# Editing a minibinder against a winged helix-turn-helix regulator

The target is a winged helix-turn-helix transcriptional regulator from Oceanipulchritudo coccoides.

Target sequence: MMRLLSHPERLKILCHLGVEGELNVGEILKRIPLSGSALSQHLAKLRKEGLVQTRKDRQTIYYRVGREDVMEILATLHGLYCEN

Starting binder: PTIKEKIKILIKEFKEVEKKLDKENPELAEIAYDAFELLLELFKEPGGSEEKQEKILEAAQKLIQILQKIVKKEKKKKEEENQ

The two are predicted to dock like this:
Amino acid sequence: MMRLLSHPERLKILCHLGVEGELNVGEILKRIPLSGSALSQHLAKLRKEGLVQTRKDRQTIYYRVGREDVMEILATLHGLYCEN
Amino acid sequence: PTIKEKIKILIKEFKEVEKKLDKENPELAEIAYDAFELLLELFKEPGGSEEKQEKILEAAQKLIQILQKIVKKEKKKKEEENQ
């Protein structure tokens, strides 16, 4: 049960980043019903694993999918999951 | 083969490629696992049409092909680094 909740949210985050390019935390929170702390934990893990990269613009951190192979996997879900 | 037989074949093929990918890139293998499990959940959804199930099978097959290509690429990269 816990694994399913964590994995769907991780995949949802990656899908939104893949479709939209770059998003900051506030923009991600508008798309996914997570608390700020839960999202921060997911993003920290994704960054540690090399699945997302960051870019800092003044005081704002932007996230993006960090690997082309991840993007290819996400593309298979296009029209089935990642379009929301 | 029938739609039910096709999904069983793809599940077997996925397990084989996921095992190979896990050796080469465990973080990517976790994402691939999530993606395939999602496709299975969508496939098993009650009331789904055969047309929708065929689209899901096509996505699963494409995912497996992408993963097979990634595994080959990762193995080539390791061989070049070890030589």
């Amino acid at each position: 049960m816990m694994r399913l909740l964590s994995h769907p949210e991780r995949l949802k985050i990656l899908c939104h980043l893949g479709v939209e390019g770059e998003l900051n935390v506030g923009e991600i929170l508008k798309r996914i019903p997570l608390s700020g702390s839960a999202l921060s934990q997911h993003l920290a893990k994704l960054r540690k694993e090399g699945l997302v990269q960051t870019r800092k613009d003044r005081q704002t951190i932007y996230y993006r999918v960090g690997r082309e192979d991840v993007m290819e996997i996400l593309a298979t879900l296009h029209g089935l999951y990642c379009e929301n | 083969p029938t739609i039910k037989e096709k999904i069983k074949i793809l599940i077997k093929e996925f397990k084989e490629v996921e095992k190979k990918l896990d050796k080469e890139n465990p973080e990517l293998a976790e994402i691939a696992y999530d993606a395939f499990e999602l496709l299975l959940e969508l496939f098993k959804e009650p009331g789904g049409s055969e047309e929708k199930q065929e689209k899901i099978l096509e996505a699963a097959q494409k995912l497996i092909q992408i993963l097979q290509k990634i595994v080959k690429k990762e193995k080539k990269k390791k061989e070049e680094e070890n030589q």

All structures and binding outcomes described here are computed, and none has been measured.

## Helix 2 and its neighbors

The first variant changes the binder's glutamate 41 to alanine, and predicted binding is unchanged. This helix 2 glutamate has no consistent partner, while alanine meets target Met2. Binder Asp34 trades its salt bridge with target Arg10 for a backbone hydrogen bond to target His7, suggesting that this bridge is replaceable.

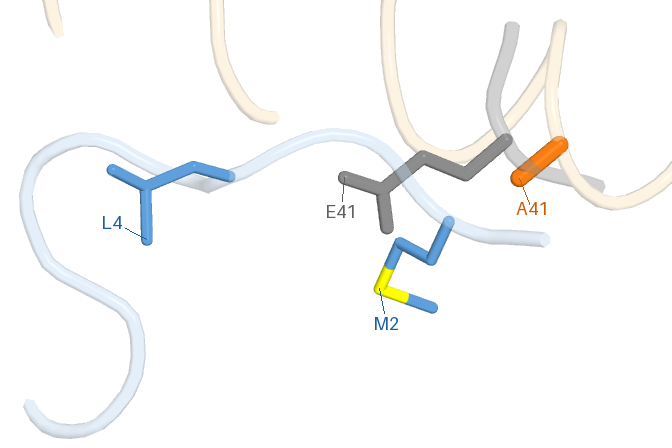
Glutamate 41 to alanine near target Met2 and Leu4, with the old side chain gray, the new one orange and target residues blue. These views use one predicted model apiece and draw its polar contacts as dashes; the text counts only contacts that most of the models share.

Changing isoleucine 31 to threonine in helix 2, together with alanine 59 to leucine in helix 3, is predicted to weaken binding greatly. Isoleucine rests against target Arg10, Leu14 and Leu51, whereas the smaller, polar threonine only grazes this area. Leucine gains contact with target Leu80. Poorer hydrophobic filling at 31 is a plausible cause, though either edit could contribute.

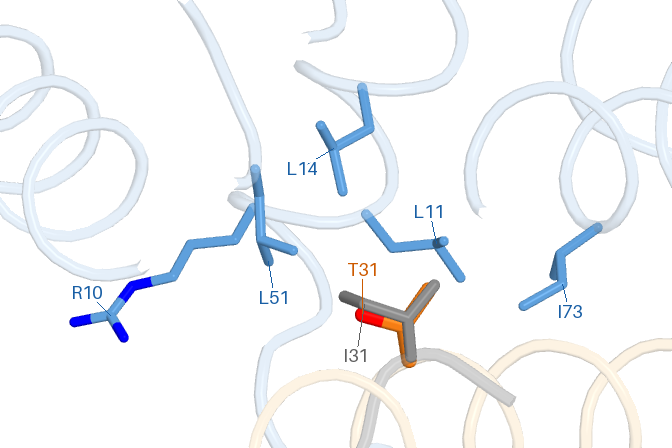
Isoleucine 31 to threonine beside target Arg10, Leu11, Leu14, Leu51 and Ile73.

With asparagine 25 to histidine, in the loop before helix 2, predicted affinity is higher. Both side chains merely brush target Arg67, but binder Glu27 now forms a salt bridge with it, so the benefit may be indirect. His25 joins the running best.

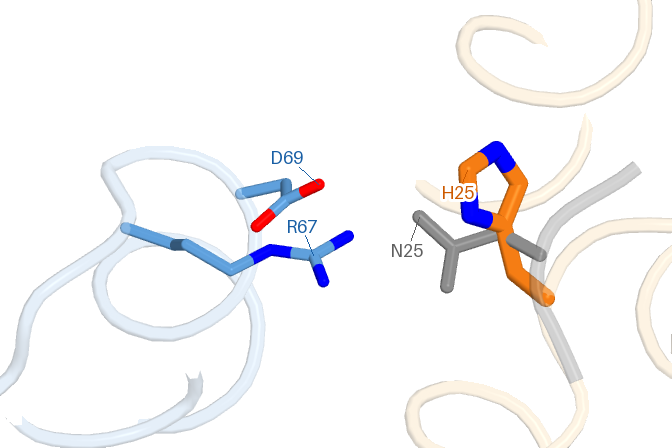
Asparagine 25 to histidine near target Arg67 and Asp69.

Pairing leucine 28 to tyrosine with aspartate 34 to asparagine makes the modelled interaction much weaker. Tyrosine adds hydrogen bonds to target Arg67 and Asp69, while asparagine replaces the target Arg10 salt bridge with hydrogen bonds to target Ser6 and His7. Binder Ile31 slips off target Arg10 and Leu51. The new polar bonds may not repay the disturbed packing and lost charge.

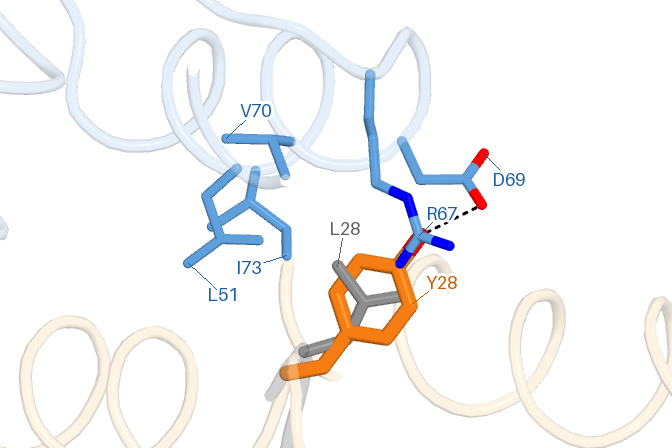
Leucine 28 to tyrosine among target Leu51, Arg67, Asp69, Val70 and Ile73.

## The hydrophobic face of helix 2

Changing leucine 38 to valine is predicted to boost binding. The shorter side chain keeps contact with target Tyr81 and exchanges target Leu77 for Leu5. Both residues suit these nonpolar surroundings, and the exchange does not clearly explain the gain. Val38 is carried forward.

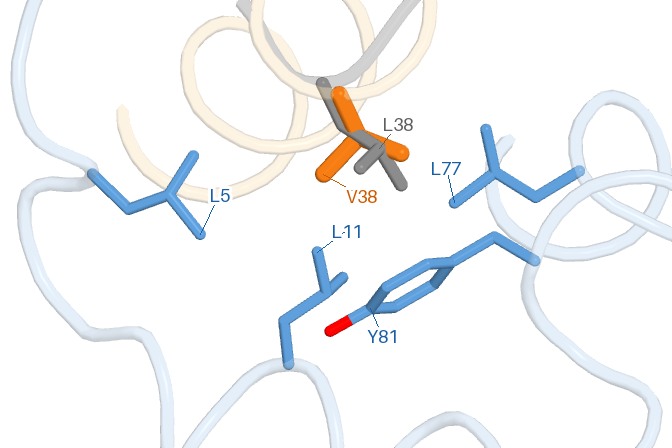
Leucine 38 to valine with target Leu5, Leu11, Leu77 and Tyr81.

For valine 38 to phenylalanine, predicted binding is reduced. The ring leaves target Leu5 and spreads across target Leu11, Leu77, Leu80 and Tyr81. Despite that reach, a rigid aromatic group may fit here less comfortably than an aliphatic one.

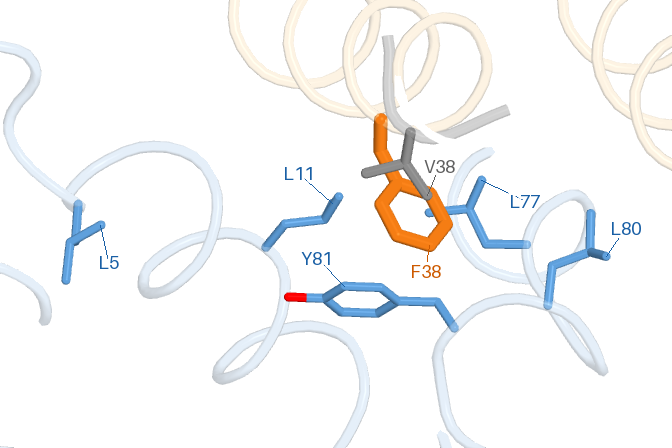
Valine 38 to phenylalanine with target Leu5, Leu11, Leu77, Leu80 and Tyr81.

Swapping isoleucine 31 to leucine leaves predicted affinity about the same. The side chain turns from target Arg10, Leu14 and Leu51 toward Val70 and Ile73, which binder Leu28 releases. One hydrophobic arrangement appears to substitute for another, and Ile31 stays.

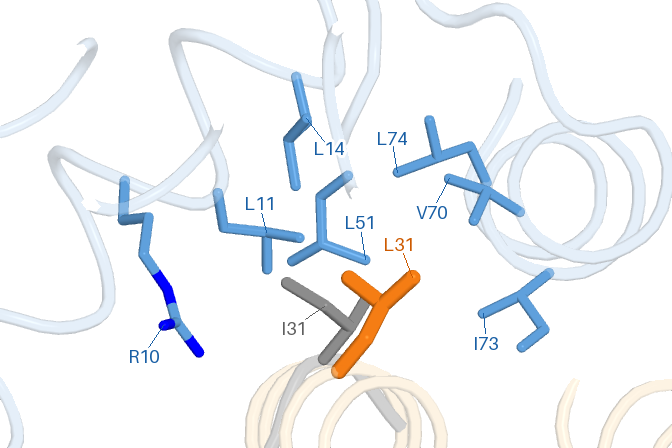
Isoleucine 31 to leucine amid target Arg10, Leu14, Leu51, Val70 and Ile73.

The edit alanine 35 to arginine is predicted to diminish binding sharply. Both residues touch target Leu77, but with arginine the binder shifts position, and its Glu30 loses a salt bridge to target Arg10. A long, charged side chain probably cannot be accommodated against this nonpolar surface.

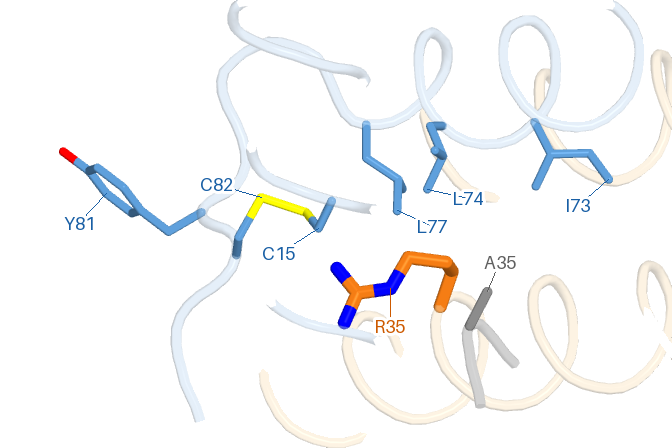
Alanine 35 to arginine near target Ile73, Leu74, Leu77 and Tyr81.

## Helix 3 and the helix 2 face

Predicted binding holds steady with lysine 62 to glutamate in helix 3. Either side chain lies against the uncharged target Thr76, so the sign of the charge seems unimportant here.

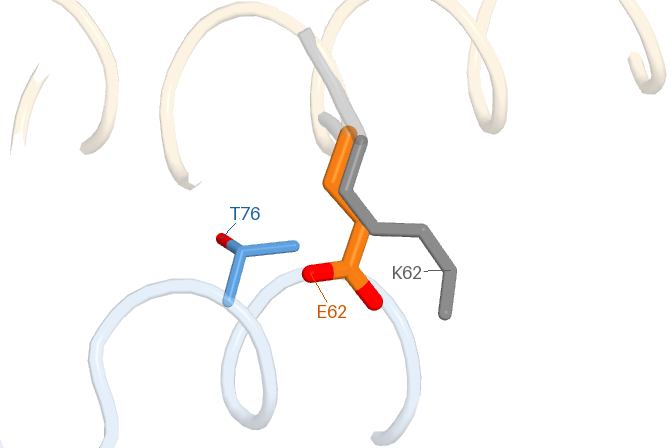
Lysine 62 to glutamate beside target Thr76.

Combining isoleucine 31 to leucine with lysine 55 to arginine also leaves the modelled interaction essentially unchanged. Leucine again turns toward target Val70 and Ile73. In helix 3, lysine only skims target Leu80, while arginine leans on it and hydrogen-bonds to the backbone of target Gly79, with no evident benefit.

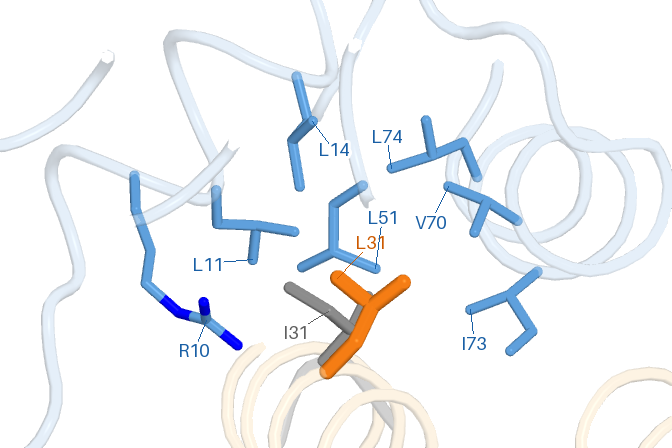
Isoleucine 31 to leucine with target Arg10, Leu14, Leu51, Val70 and Ile73.

When leucine 28 to asparagine accompanies isoleucine 31 to lysine, predicted affinity is far lower. No reliable bound arrangement emerges, so new contacts cannot be assigned. The original residues cover a patch including target Leu14, Leu51, Val70 and Ile73, and polar or charged replacements presumably match it poorly.

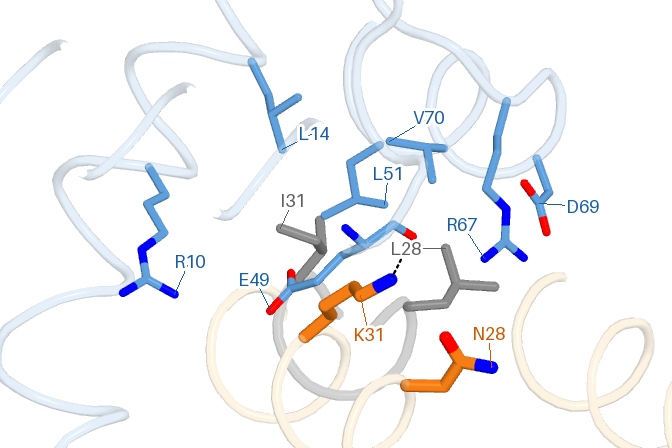
Isoleucine 31 to lysine and leucine 28 to asparagine, with target Leu14, Leu51, Asp69 and Val70.

Changing valine 38 to proline is predicted to weaken binding severely. Proline retains target Tyr81 but loses Leu5, and farther away binder Leu28 loses target Asp69, Val70 and Ile73. Proline cannot donate a backbone hydrogen bond, so it likely distorts helix 2 from within.

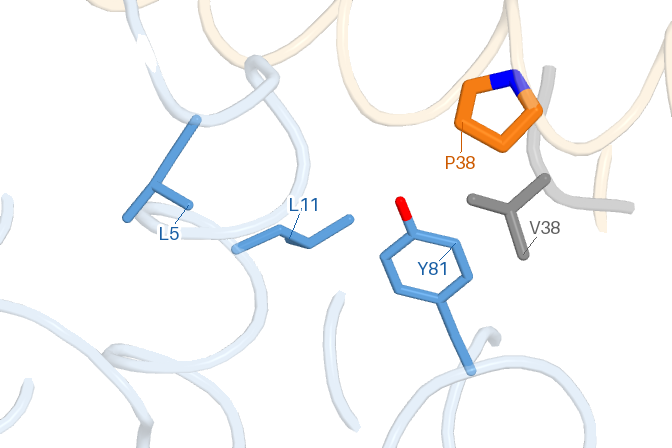
Valine 38 to proline near target Leu5, Leu11 and Tyr81.

## Helix 1 and the flanks of the interface

The variant with lysine 19 to aspartate shows no appreciable change in predicted binding. Neither residue at this helix 1 position engages the target consistently, which probably explains the tolerance.

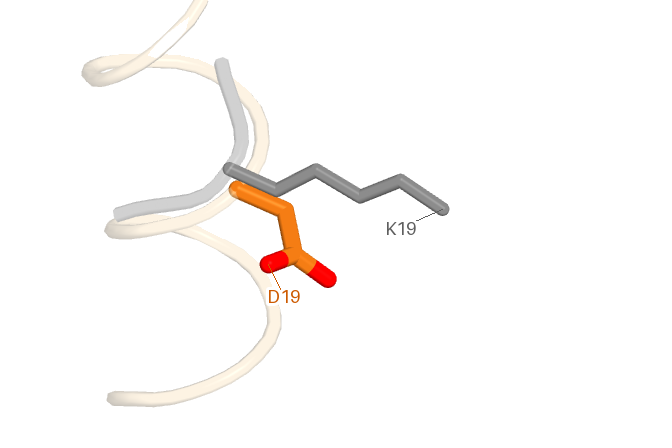
Lysine 19 to aspartate, with no target residue close enough to draw.

The modelled interaction gets far weaker with alanine 35 to phenylalanine plus isoleucine 66 to asparagine. The ring extends beyond target Leu77 to Ile73 and Thr76, while asparagine replaces packing against target Glu72 with a hydrogen bond to its backbone. In helix 3, binder Ile56 and Leu63 lose their target contacts. The ring may wedge that helix away, although the two edits are not separated.

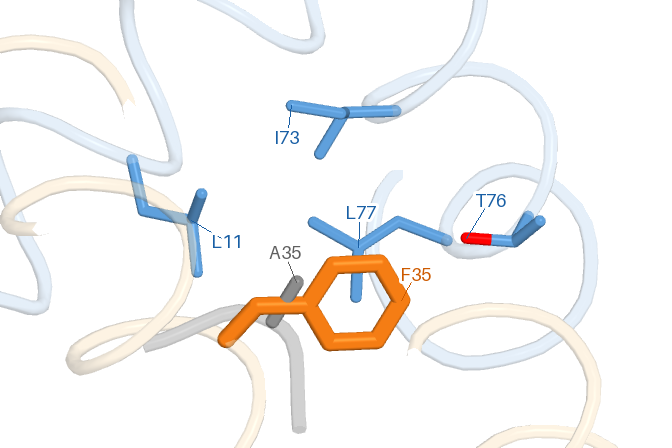
Alanine 35 to phenylalanine among target Leu11, Ile73, Thr76 and Leu77.

Together, alanine 32 to arginine and leucine 42 to tyrosine are predicted to diminish binding greatly. Alanine lightly touches target Ile73, whereas arginine finds no lasting partner. Tyrosine keeps leucine's contact with target Leu80 and adds a hydrogen bond to its backbone. Binder Leu28 loses target Asp69 and Val70, suggesting that one or both larger residues unsettle helix 2.

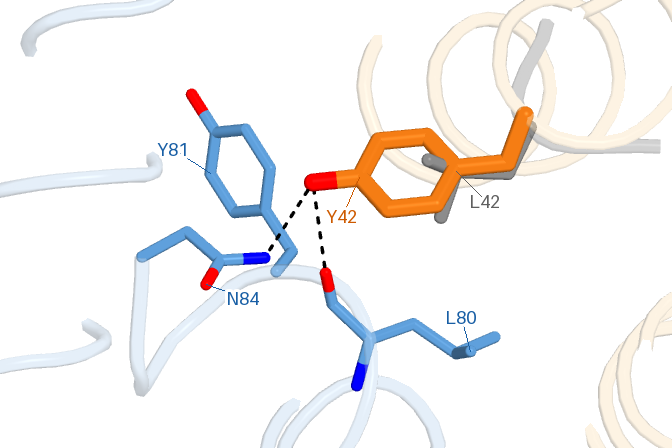
Leucine 42 to tyrosine near target Leu80, Tyr81 and Asn84.

With isoleucine 66 to valine, predicted affinity barely moves. Valine still rests against target Glu72, so isoleucine's extra carbon appears dispensable.

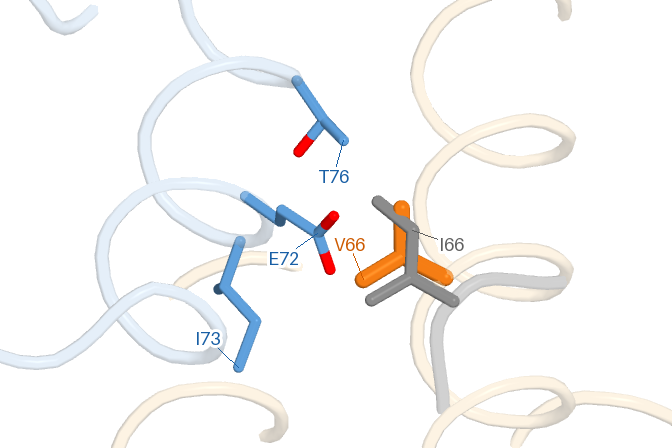
Isoleucine 66 to valine beside target Glu72, Ile73 and Thr76.

Changing glutamate 37 to lysine in helix 2 leaves predicted binding much as it was. Glutamate touches target Arg3 and lysine has no regular partner, implying that this contact contributes little.

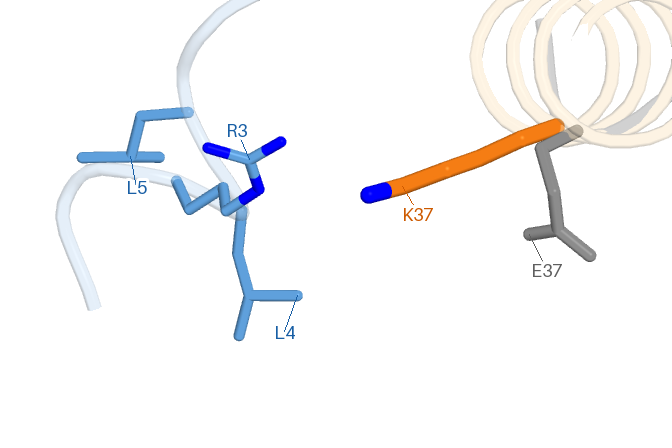
Glutamate 37 to lysine near target Arg3, Leu4 and Leu5.

## Along helix 2

The combination of glutamate 27 to proline and leucine 28 to valine is predicted to strengthen binding. Proline gives up the salt bridge with target Arg67 but stays against target Glu49 and Leu51. Valine keeps target Asp69 and Val70, exchanging Ile73 for Arg67. Proline often suits the start of a helix, and here removes a negative charge beside target Glu49, but neither edit can be credited alone. Both enter the running best.

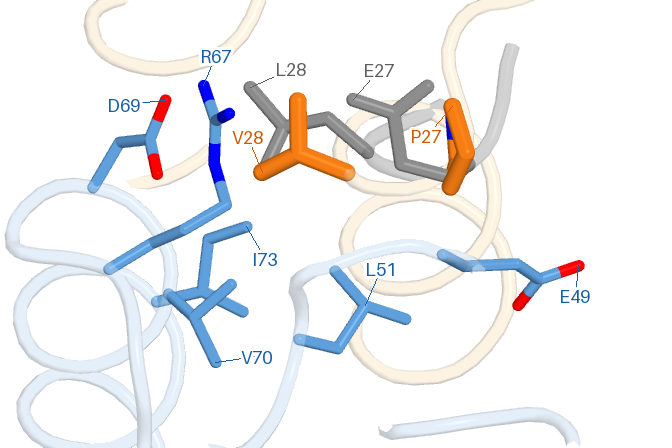
Glutamate 27 to proline and leucine 28 to valine, with target Glu49, Leu51, Arg67, Asp69 and Val70.

Reverting valine 38 to leucine leaves predicted binding about level. Both touch target Leu11 and Tyr81, with leucine reaching Leu77 in place of His7. Valine's earlier advantage therefore seems to depend on the surrounding sequence. Val38 is retained.

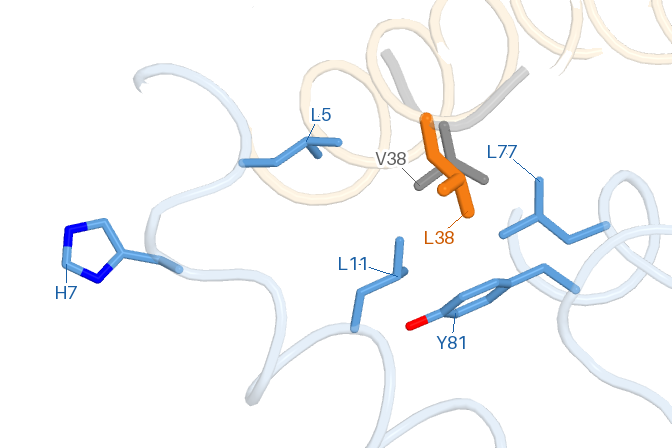
Valine 38 to leucine with target His7, Leu11, Leu77 and Tyr81.

## The whole interface

The best design overall carries His25, Pro27, Val28 and Val38. Its predicted binding is greatly improved over the start, and its interface is modelled with confidence.

Final binder: PTIKEKIKILIKEFKEVEKKLDKEHPPVAEIAYDAFEVLLELFKEPGGSEEKQEKILEAAQKLIQILQKIVKKEKKKKEEENQ

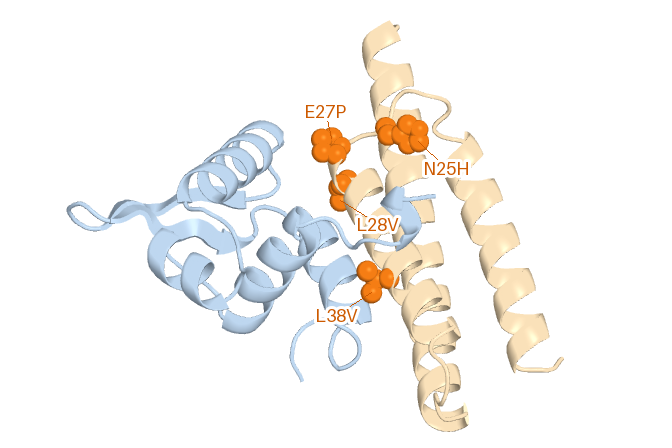
The final complex, with the target pale blue, the binder pale orange and side chains that differ from the start as orange spheres.

The predictions favor an intact helix 2 with compact, nonpolar side chains facing the target. Binder position 31 suits isoleucine or leucine, within reach of target Leu14, Leu51 and Ile73. Position 35 favors small alanine against target Leu77, and position 38 valine or leucine against target Leu11 and Tyr81. At the start of the helix, Pro27 and Val28 are favored as a pair, with histidine at 25.

Around this core, binder Glu30 and Asp34 pair with target Arg10. Binder Ala32, Leu39 and Leu42, with Ile56, Leu63 and Ile66 from helix 3, cover target Ile73, Leu77 and Leu80. Charge reversals at binder positions 19, 37 and 62 make little predicted difference.

The predictions argue against arginine at binder position 35 and phenylalanine or proline at 38. Paired edits also suggest, less certainly, avoiding polar residues at 28 and 31 and bulky ones at 32 and 35. Throughout, preserving the hydrophobic fit appears to matter more than adding hydrogen bonds.